The target was carboxy-S-adenosyl-L-methionine synthase from Campylobacter jejuni.

Target sequence: MKDELFKQSPKKQFEFDKSVASVFDDMINRSVPFYRENLELCGNLLAKILPTNASVCDLGCSSANFLIFLANLRKDFKLFGVDNSASMLEVAKSKAKAYGLDISFFEANLCEFDFFTCDVFVANYTMQFIRPPKRQELLDQIYKNLNSKGILIMSEKILYEDAFLSKNIIELYADYKEKQGYSKFEIAAKREALENVLIPYSQKENLNMLEKAGFKKIESIFKWANFETFIAFKD

Starting minibinder sequence: MSNKEFIEMLAKFVLDKLAEDGKDDDLSKVLKKDAEDIEKRLEENKGGDDSDEVKQLLEEAKEVVFDYPMGQRAN

Folding the sequences together gives this model.
């Protein structure tokens, strides 16, 4: 609510930030299968098992949908969000302010982030944007900075190793998006550019990284086609 | 706010942010082209605020706004 809220007229900027947040929320629900259900699953599970005043850091927090959901479930949680997009953090801060919530936000590249210790890290649809050579190092930092009994929740788009299945799952996902009202915009240049930005791993690759980082207890708690959520316990 | 005003606001948002970033990667170029095309098609539009073309432009503008943060994460 400080200086960033008065860059322009406060009323005009507030209405603009709210409109952008609404668009982002609309599009994420259309493009990620069962987005809200997975968000609620993860949040309700954490709210059930975490102790009083537990710290939760959302890595790649975007517009803070998950953090806001969690804040409304447990007012005692210490909530942190990290994202390298200043634009998304402007939206996230405006949303948190509109709900009267106390969430700390950090603008950072995750590969250069100066991690602090937490009880939980969440990486929902985040690791897939990290360049492959950097992923294990980032995951090692997450593991190292988890408190005893700490938890990582990691949601990812995944690849299937079988070529026939992979092709058909990709087409099924495209059909899903069209049915959700997502545009039929399929300009080849845009799709190619997006494929260079988002690099999914297979289920096996994700499990191997988690095991290599040191996680001993890893479970899949949600899966739909080429989307999957893992929960991993430090101890 | 009318659909035409909302489309204009969304396209301008993306164009302003891309200019601030100064990036010249493939996704930034595609998003810039898409936002500029939306502005041009909106300016040339003679239909009403609820016409099929204006509704289509609004959906395209929403998608461009949604795709913009993806380029920021790639770094």
């Amino acid at each position: 609510m400080k200086d960033e809220l008065f860059k322009q007229s406060p009323k005009k900027q507030f209405e603009f930030d709210k409109s952008v947040a609404s668009v982002f929320d609309d599009m994420i629900n259309r493009s990620v299968p069962f987005y809200r259900e997975n968000l609620e699953l993860c949040g309700n599970l954490l709210a059930k098992i975490l102790p009083t005043n537990a710290s939760v850091c959302d890595l790649g927090c975007s517009s803070a949908n998950f953090l806001i959901f969690l804040a409304n479930l447990r007012k005692d949680f210490k909530l942190f969000g990290v994202d390298n997009s200043a634009s998304m953090l402007e939206v996230a801060k405006s949303k948190a302010k509109a709900y009267g919530l106390d969430i700390s936000f950090f603008e950072a590249n995750l590969c250069e982030f100066d991690f602090f210790t937490c009880d939980v890290f969440v990486a929902n649809y985040t690791m897939q944007f990290i360049r492959p050579p950097k992923r294990q190092e980032l995951l090692d930092q997450i593991y190292k900075n988890l408190n005893s009994k700490g938890i990582l929740i990691m949601s990812e788009k995944i690849l299937y190793e079988d070529a026939f299945l992979s092709k058909n799952i990709i087409e099924l996902y495209a059909d899903y998006k069209e049915k959700q009202g997502y545009s039929k915009f399929e300009i080849a240049a845009k799709r190619e550019a997006l494929e260079n930005v988002l690099i999914p791993y297979s289920q096996k690759e994700n499990l191997n990284m988690l095991e290599k980082a040191g996680f001993k207890k890893i479970e899949s708690i949600f899966k739909w086609a080429n989307f999957e959520t893992f929960i991993a316990f430090k101890d | 706010m009318s659909n035409k005003e909302f489309i204009e606001m969304l396209a301008k948002f993306v164009l302003d942010k891309l200019a601030e970033d100064g990036k010249d990667d493939d996704l930034s170029k595609v998003l810039k082209k898409d936002a500029e095309d939306i502005e041009k098609r909106l300016e040339e539009n003679k239909g009403g605020d609820d016409s099929d073309e204006v509704k289509q432009l609004l959906e395209e503008a929403k998608e461009v706004v949604f795709d913009y943060p993806m380029g920021q994460r790639a770094n």

Every structure and effect described here was computed by prediction, and none was measured.

## Variant 1: Glu63→Lys

Glu63→Lys, in the binder's third helix, underperformed the starting design in silico. The glutamate had rested against the target's Met27 and Tyr182 and hydrogen-bonded to the backbone of Ser183. With lysine, no reliable binding arrangement emerged. A carboxylate can accept a hydrogen bond from a backbone amide and lysine cannot, which may explain the loss.

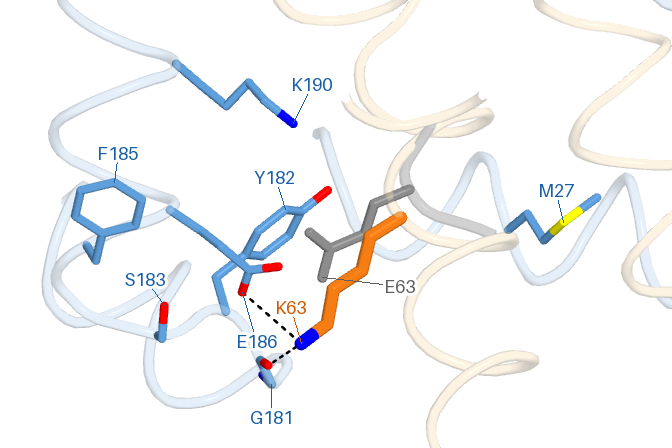
Glu63→Lys near the target's Met27, Tyr182 and Ser183, with the old side chain gray, the new one orange and target residues blue. Only one of the repeated predictions is pictured each time, with dashes for its possible hydrogen bonds; the description keeps to bonds found in a majority of the models.

## Variant 2: Leu27→Phe

Leu27→Phe, in the binder's second helix, performed about level with the starting design and was not kept. Both side chains lay against the target's Ala193, Leu194 and Val197. This hydrophobic patch apparently had room for a ring but offered it nothing extra.

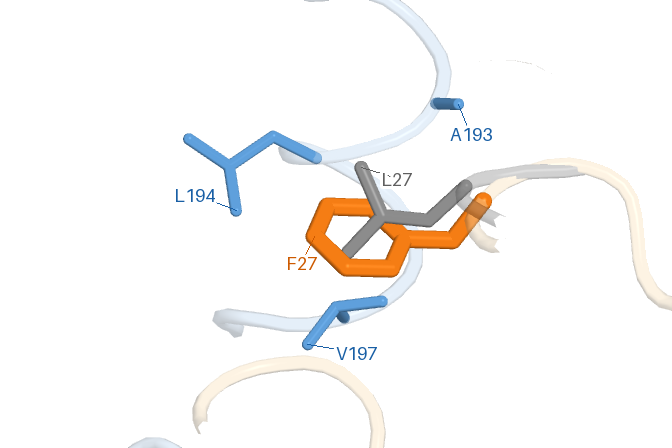
Leu27→Phe beside the target's Ala193, Leu194 and Val197.

## Variant 3: Glu60→Trp

With Glu60→Trp in the third helix, the binder outperformed the starting design in silico. The glutamate had made no consistent contact, whereas tryptophan settled against the target's Phe185, and the binder's Arg41 and Gln56 joined it there. The broad indole ring probably helped cover this aromatic residue in a target loop. This variant became the working design.

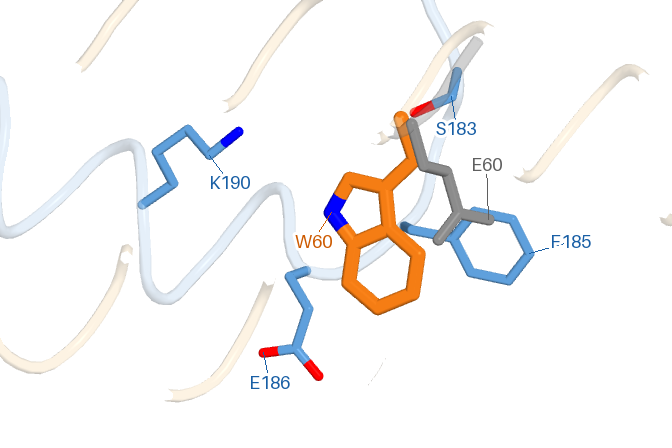
Glu60→Trp with the target's Ser183, Phe185, Glu186 and Lys190.

## Variant 4: Asp67→Tyr

Asp67→Tyr, also in the third helix, underperformed the working design. Aspartate had formed a salt bridge with the target's Lys190. Tyrosine instead lay against the target's Arg191 and Glu195, hydrogen-bonding to the latter. The binder's Arg41 left Phe185 and paired with the target's Glu186. Although other contacts also formed, they seemingly did not repay the lost salt bridge and the disturbance around Phe185.

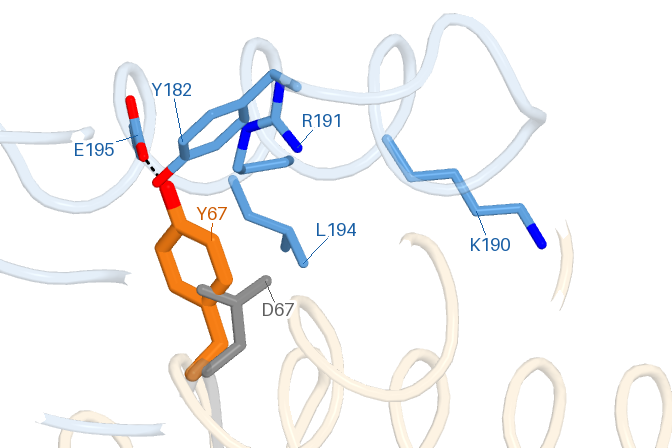
Asp67→Tyr among the target's Lys190, Arg191, Leu194 and Glu195.

## Variant 5: Lys62→Glu

The third-helix replacement Lys62→Glu underperformed by a wide margin in silico. Lysine had laid its hydrocarbon stem across the target's Val23 and Met27 and formed a salt bridge with the target's Asp26, despite the like charge of Arg30 nearby. Glutamate yielded no dependable complex. Reversing the charge presumably turned attraction to Asp26 into repulsion.

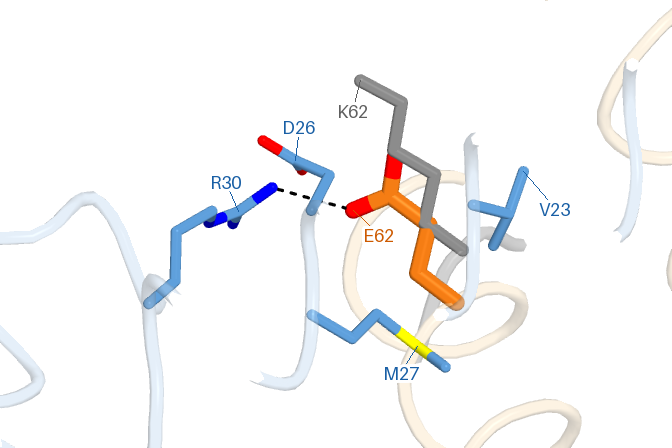
Lys62→Glu with the target's Val23, Asp26, Met27 and Arg30.

## Variant 6: Trp60→Val

When Trp60→Val was tried, the binder underperformed the working design. Valine touched the target's Ile187 instead of Phe185, and the binder's Arg41 also lost hold of Phe185. The binder's Asp67 switched its salt bridge from the target's Lys190 to Arg191. Hydrophobic character alone seemed insufficient at position 60, where tryptophan's reach and flat face probably mattered.

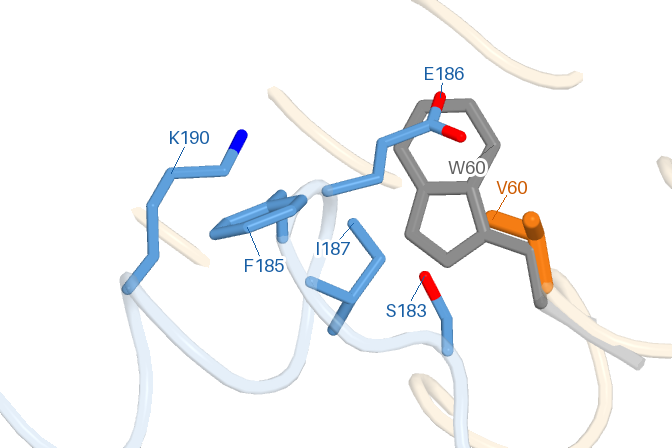
Trp60→Val near the target's Phe185, Ile187 and Lys190.

## Variant 7: Lys62→Ala

Lys62→Ala heavily underperformed the working design, and the binder could not be placed with confidence. A methyl group could neither pair with the target's Asp26 nor match lysine's coverage of Val23 and Met27. Since alanine brought no opposing charge, removing lysine's contribution appeared damaging even without added repulsion.

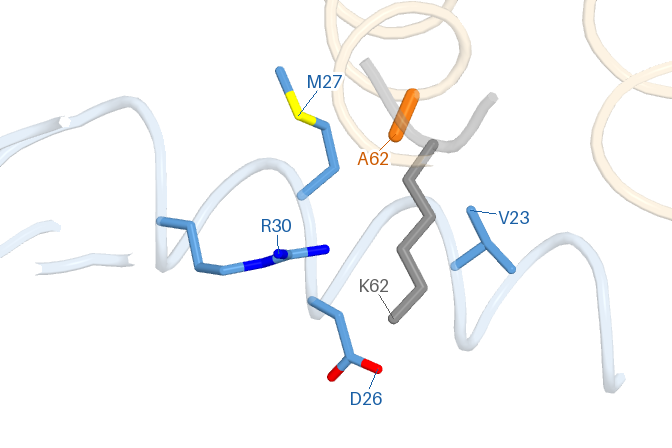
Lys62→Ala facing the target's Val23, Asp26, Met27 and Arg30.

## Variant 8: Lys33→Glu

In the second helix, Lys33→Glu underperformed in silico. Neither side chain made a lasting contact with the target. Elsewhere, the binder's Leu27 lost the target's Ala193, and the binder's Phe66 lost the target's Ser31. A longer-range effect of the charge reversal was possible, but the contacts gave no direct explanation.

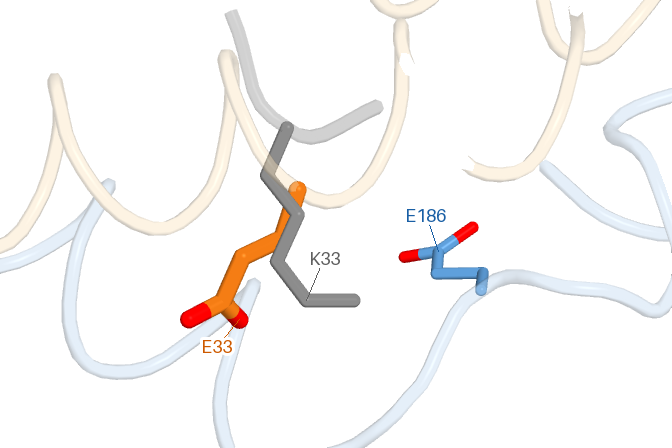
Lys33→Glu with the target's Glu186.

## Variant 9: Val65→Met

The variant carrying Val65→Met, in the third helix, underperformed the working design. Valine had fitted against the target's Val23 and Phe24. Methionine kept Val23 but traded Phe24 for Val20, while the binder's Met70 lost the target's Leu194. The compact valine may have suited this spot better than a long, flexible chain.

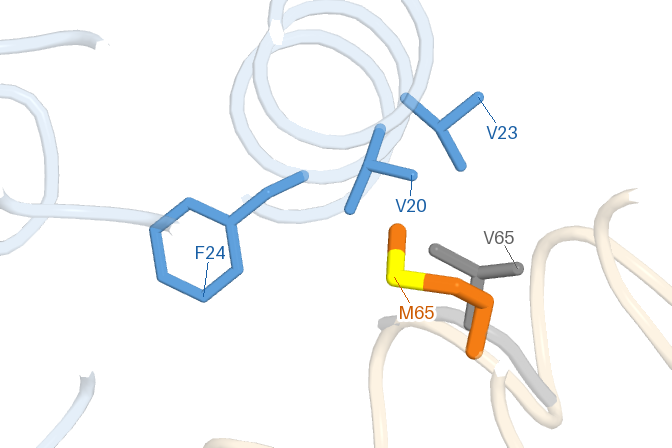
Val65→Met against the target's Val20, Val23 and Phe24.

## Variant 10: Leu27→Ser

Leu27→Ser left the binder underperforming in silico. Small, polar serine held none of leucine's contacts with the target's Ala193, Leu194 and Val197. The binder's Val30, Phe66 and Met70 also lost contacts. Given that phenylalanine had been tolerated, position 27 appeared to need hydrophobic bulk more than one exact shape.

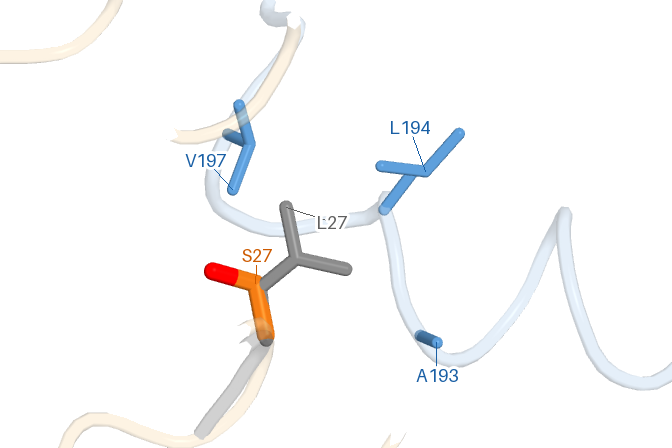
Leu27→Ser opposite the target's Ala193, Leu194 and Val197.

## Variant 11: Lys62→Leu

With Lys62→Leu, the binder underperformed severely, and no trustworthy complex was predicted. Leucine could in principle have offered a hydrophobic surface to the target's Val23 and Met27, but it had no charge for Asp26. Taken with the glutamate and alanine variants, this suggested a need for both a long stem and a positive tip.

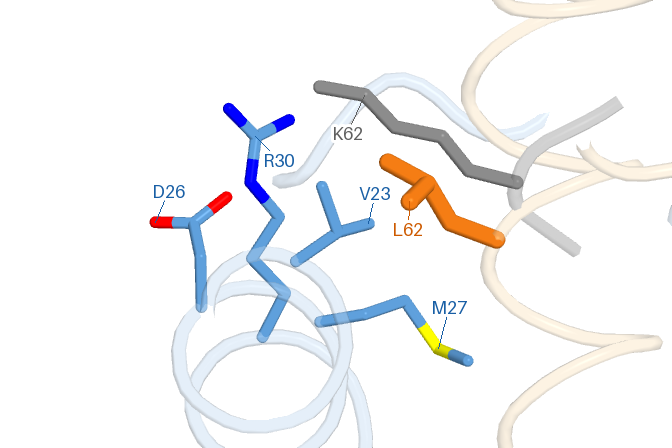
Lys62→Leu alongside the target's Val23, Asp26, Met27 and Arg30.

## Variant 12: Asp34→Gly

A large drop followed Asp34→Gly, which underperformed the working design in silico. This second-helix aspartate had formed a salt bridge with the target's Lys190, and with glycine the binder's placement became uncertain. Glycine both removed the charge and tends to loosen helices, so either effect could have been responsible.

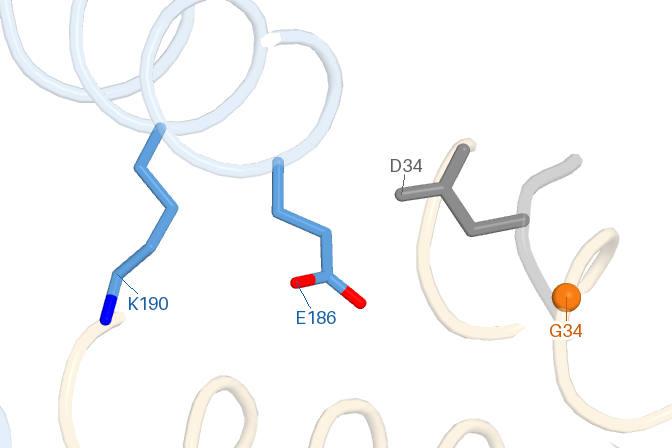
Asp34→Gly near the target's Glu186 and Lys190.

## Variant 13: Arg73→Lys

Arg73→Lys, at the end of the third helix, underperformed the working design. Both residues touched the target's Gly60 and Phe129 and hydrogen-bonded to the Gly60 backbone. Only arginine also hydrogen-bonded to the target's Ser62 and formed a salt bridge with Asp83. The binder's Gln72 lost its hydrogen bond to the target's Ser85 as well. Arginine's guanidinium can engage several partners at once, which probably mattered beyond its charge.

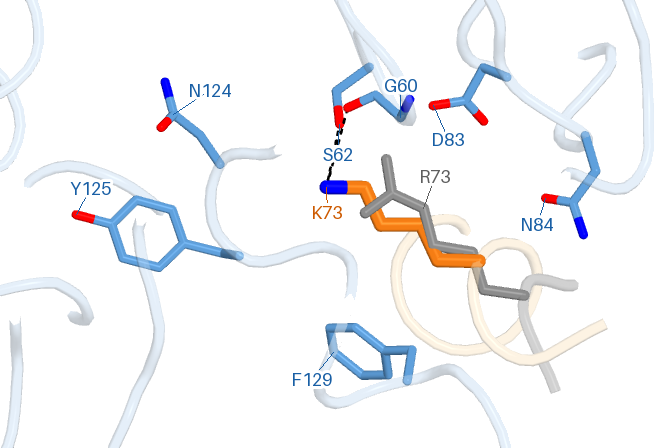
Arg73→Lys among the target's Gly60, Ser62, Asp83 and Phe129.

## Variant 14: Arg41→Met

The second-helix replacement Arg41→Met underperformed in silico. Arginine had leaned on the target's Phe185, whereas methionine found no stable partner. The binder shifted, its Gln56 and Trp60 both left Phe185, and its Glu63 left the target's Met27. Arginine, whose charged end can interact favorably with aromatic rings, may have held the group around Phe185 together.

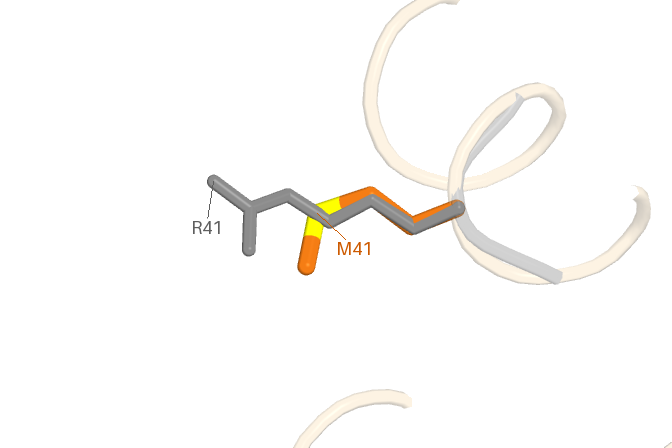
Arg41→Met, with the old binder overlaid on the new pose and no target residue near enough to be drawn.

## Variant 15: Glu63→Ala

Shortening the side chain with Glu63→Ala gave a variant that underperformed the working design. Glutamate had contacted the target's Met27 and Tyr182 and hydrogen-bonded to both the backbone and side chain of Ser183. Alanine only grazed the target's Met27 and Lys190. Neither it nor the earlier lysine could accept those hydrogen bonds, a likely reason why both fell short.

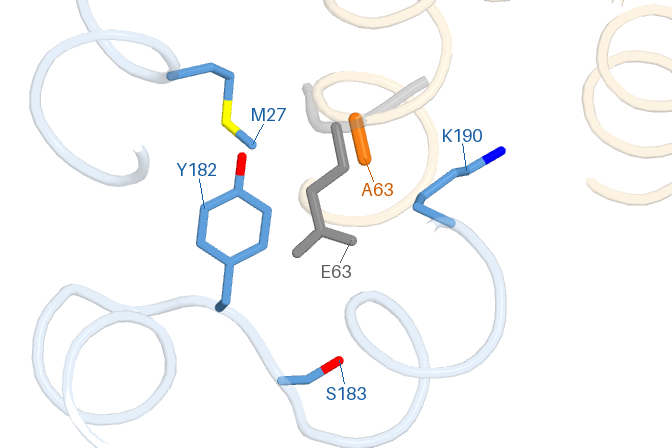
Glu63→Ala with the target's Met27, Tyr182, Ser183 and Lys190.

## Variant 16: Pro69→Leu

Pro69→Leu, in the third helix, outperformed the working design by a wide margin in silico. Proline had contacted the target's Phe24 and Met88, while leucine lay against Val20 and Phe24. The binder's Met70 also reached Phe24, and its Arg73 gained a hydrogen bond to the backbone of the target's Asn124. Some contacts disappeared, including that between the binder's Val65 and Phe24.

Leucine probably filled this hydrophobic site better. It also restored the backbone hydrogen-bond donor that proline lacks, which may have steadied the helix. This variant, which retained Trp60, became the working design.

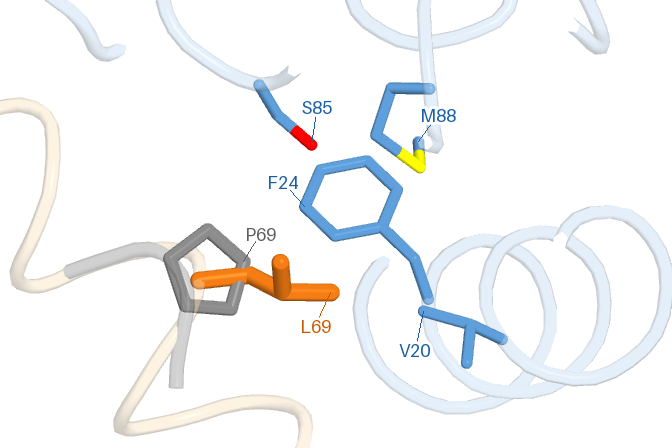
Pro69→Leu near the target's Val20, Phe24, Ser85 and Met88.

## Variant 17: Asp67→Tyr with Leu69 present

Tried on the new working design, Asp67→Tyr made no appreciable difference in silico and was not kept. Aspartate now rested on the target's Leu194, without its earlier salt bridge to Lys190. Tyrosine contacted the target's Phe129, Leu194 and Leu198, while the binder's Glu63 lost its hydrogen bond to the Ser183 backbone. These changes may have cancelled out. The same replacement had been harmful earlier, perhaps because there was then a salt bridge to lose.

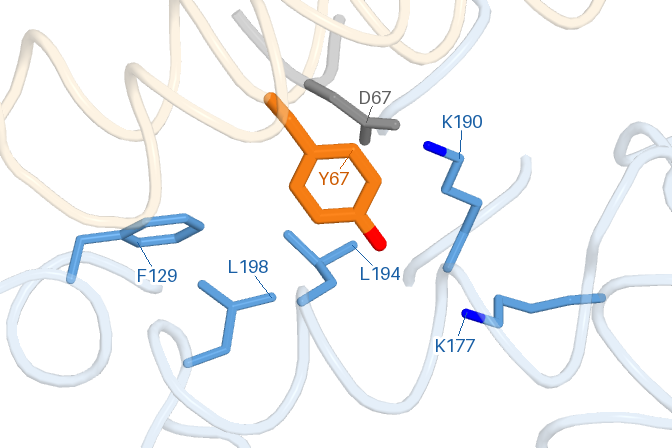
Asp67→Tyr with the target's Phe129, Lys190, Leu194 and Leu198.

## The resulting design

The best design overall was variant 16, carrying Glu60→Trp/Pro69→Leu. It far outperformed the starting design in silico, and its interface was predicted with confidence.

Final minibinder sequence: MSNKEFIEMLAKFVLDKLAEDGKDDDLSKVLKKDAEDIEKRLEENKGGDDSDEVKQLLEWAKEVVFDYLMGQRAN

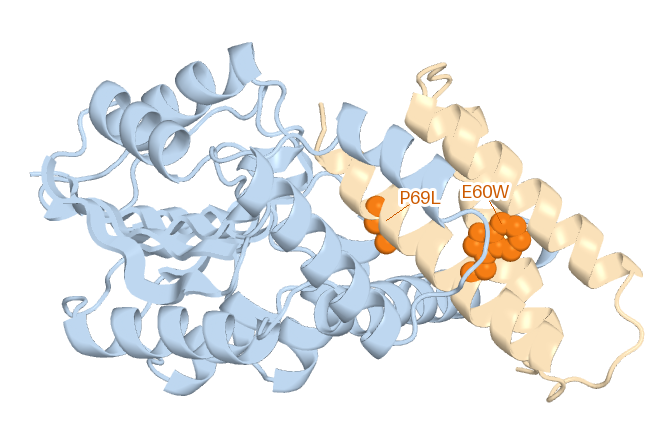
The whole final complex, with the target pale blue, the binder pale orange and the side chains that differ from the start as orange spheres.

## What the predictions favored for this target

The predictions favored hydrophobic coverage of the target's Phe16, Val20, Val23, Phe24 and Met27. The binder's third helix supplied compact Val65, aromatic Phe66, Met70 and Leu69, the last much preferred to proline. Phe6, Met9, Leu10 and Phe13 in its first helix completed this face, although they and residues 66 and 70 were never varied. The target's Leu194 and Val197 called for a sizeable hydrophobic residue at binder position 27, either leucine or phenylalanine. The target's Phe185 was best served by a large aromatic at binder position 60, supported by Arg41.

The favored polar residues were specific. Binder position 62 needed lysine to span the target's Val23 and Met27 and pair with its Asp26. Position 63 did best with glutamate, hydrogen-bonding to the target's Ser183, and position 73 with arginine, reaching the target's Gly60, Ser62 and Asn124.

Predicted binding suffered most from replacing the binder's Lys62 or putting glycine at position 34. The predictions also argued against shrinking binder residues 27, 60 or 63, reversing the charge at 33 or 63, using methionine at 41 or 65, and substituting lysine for Arg73. Tyrosine at binder position 67 was at best neutral, and its effect depended on the rest of the design.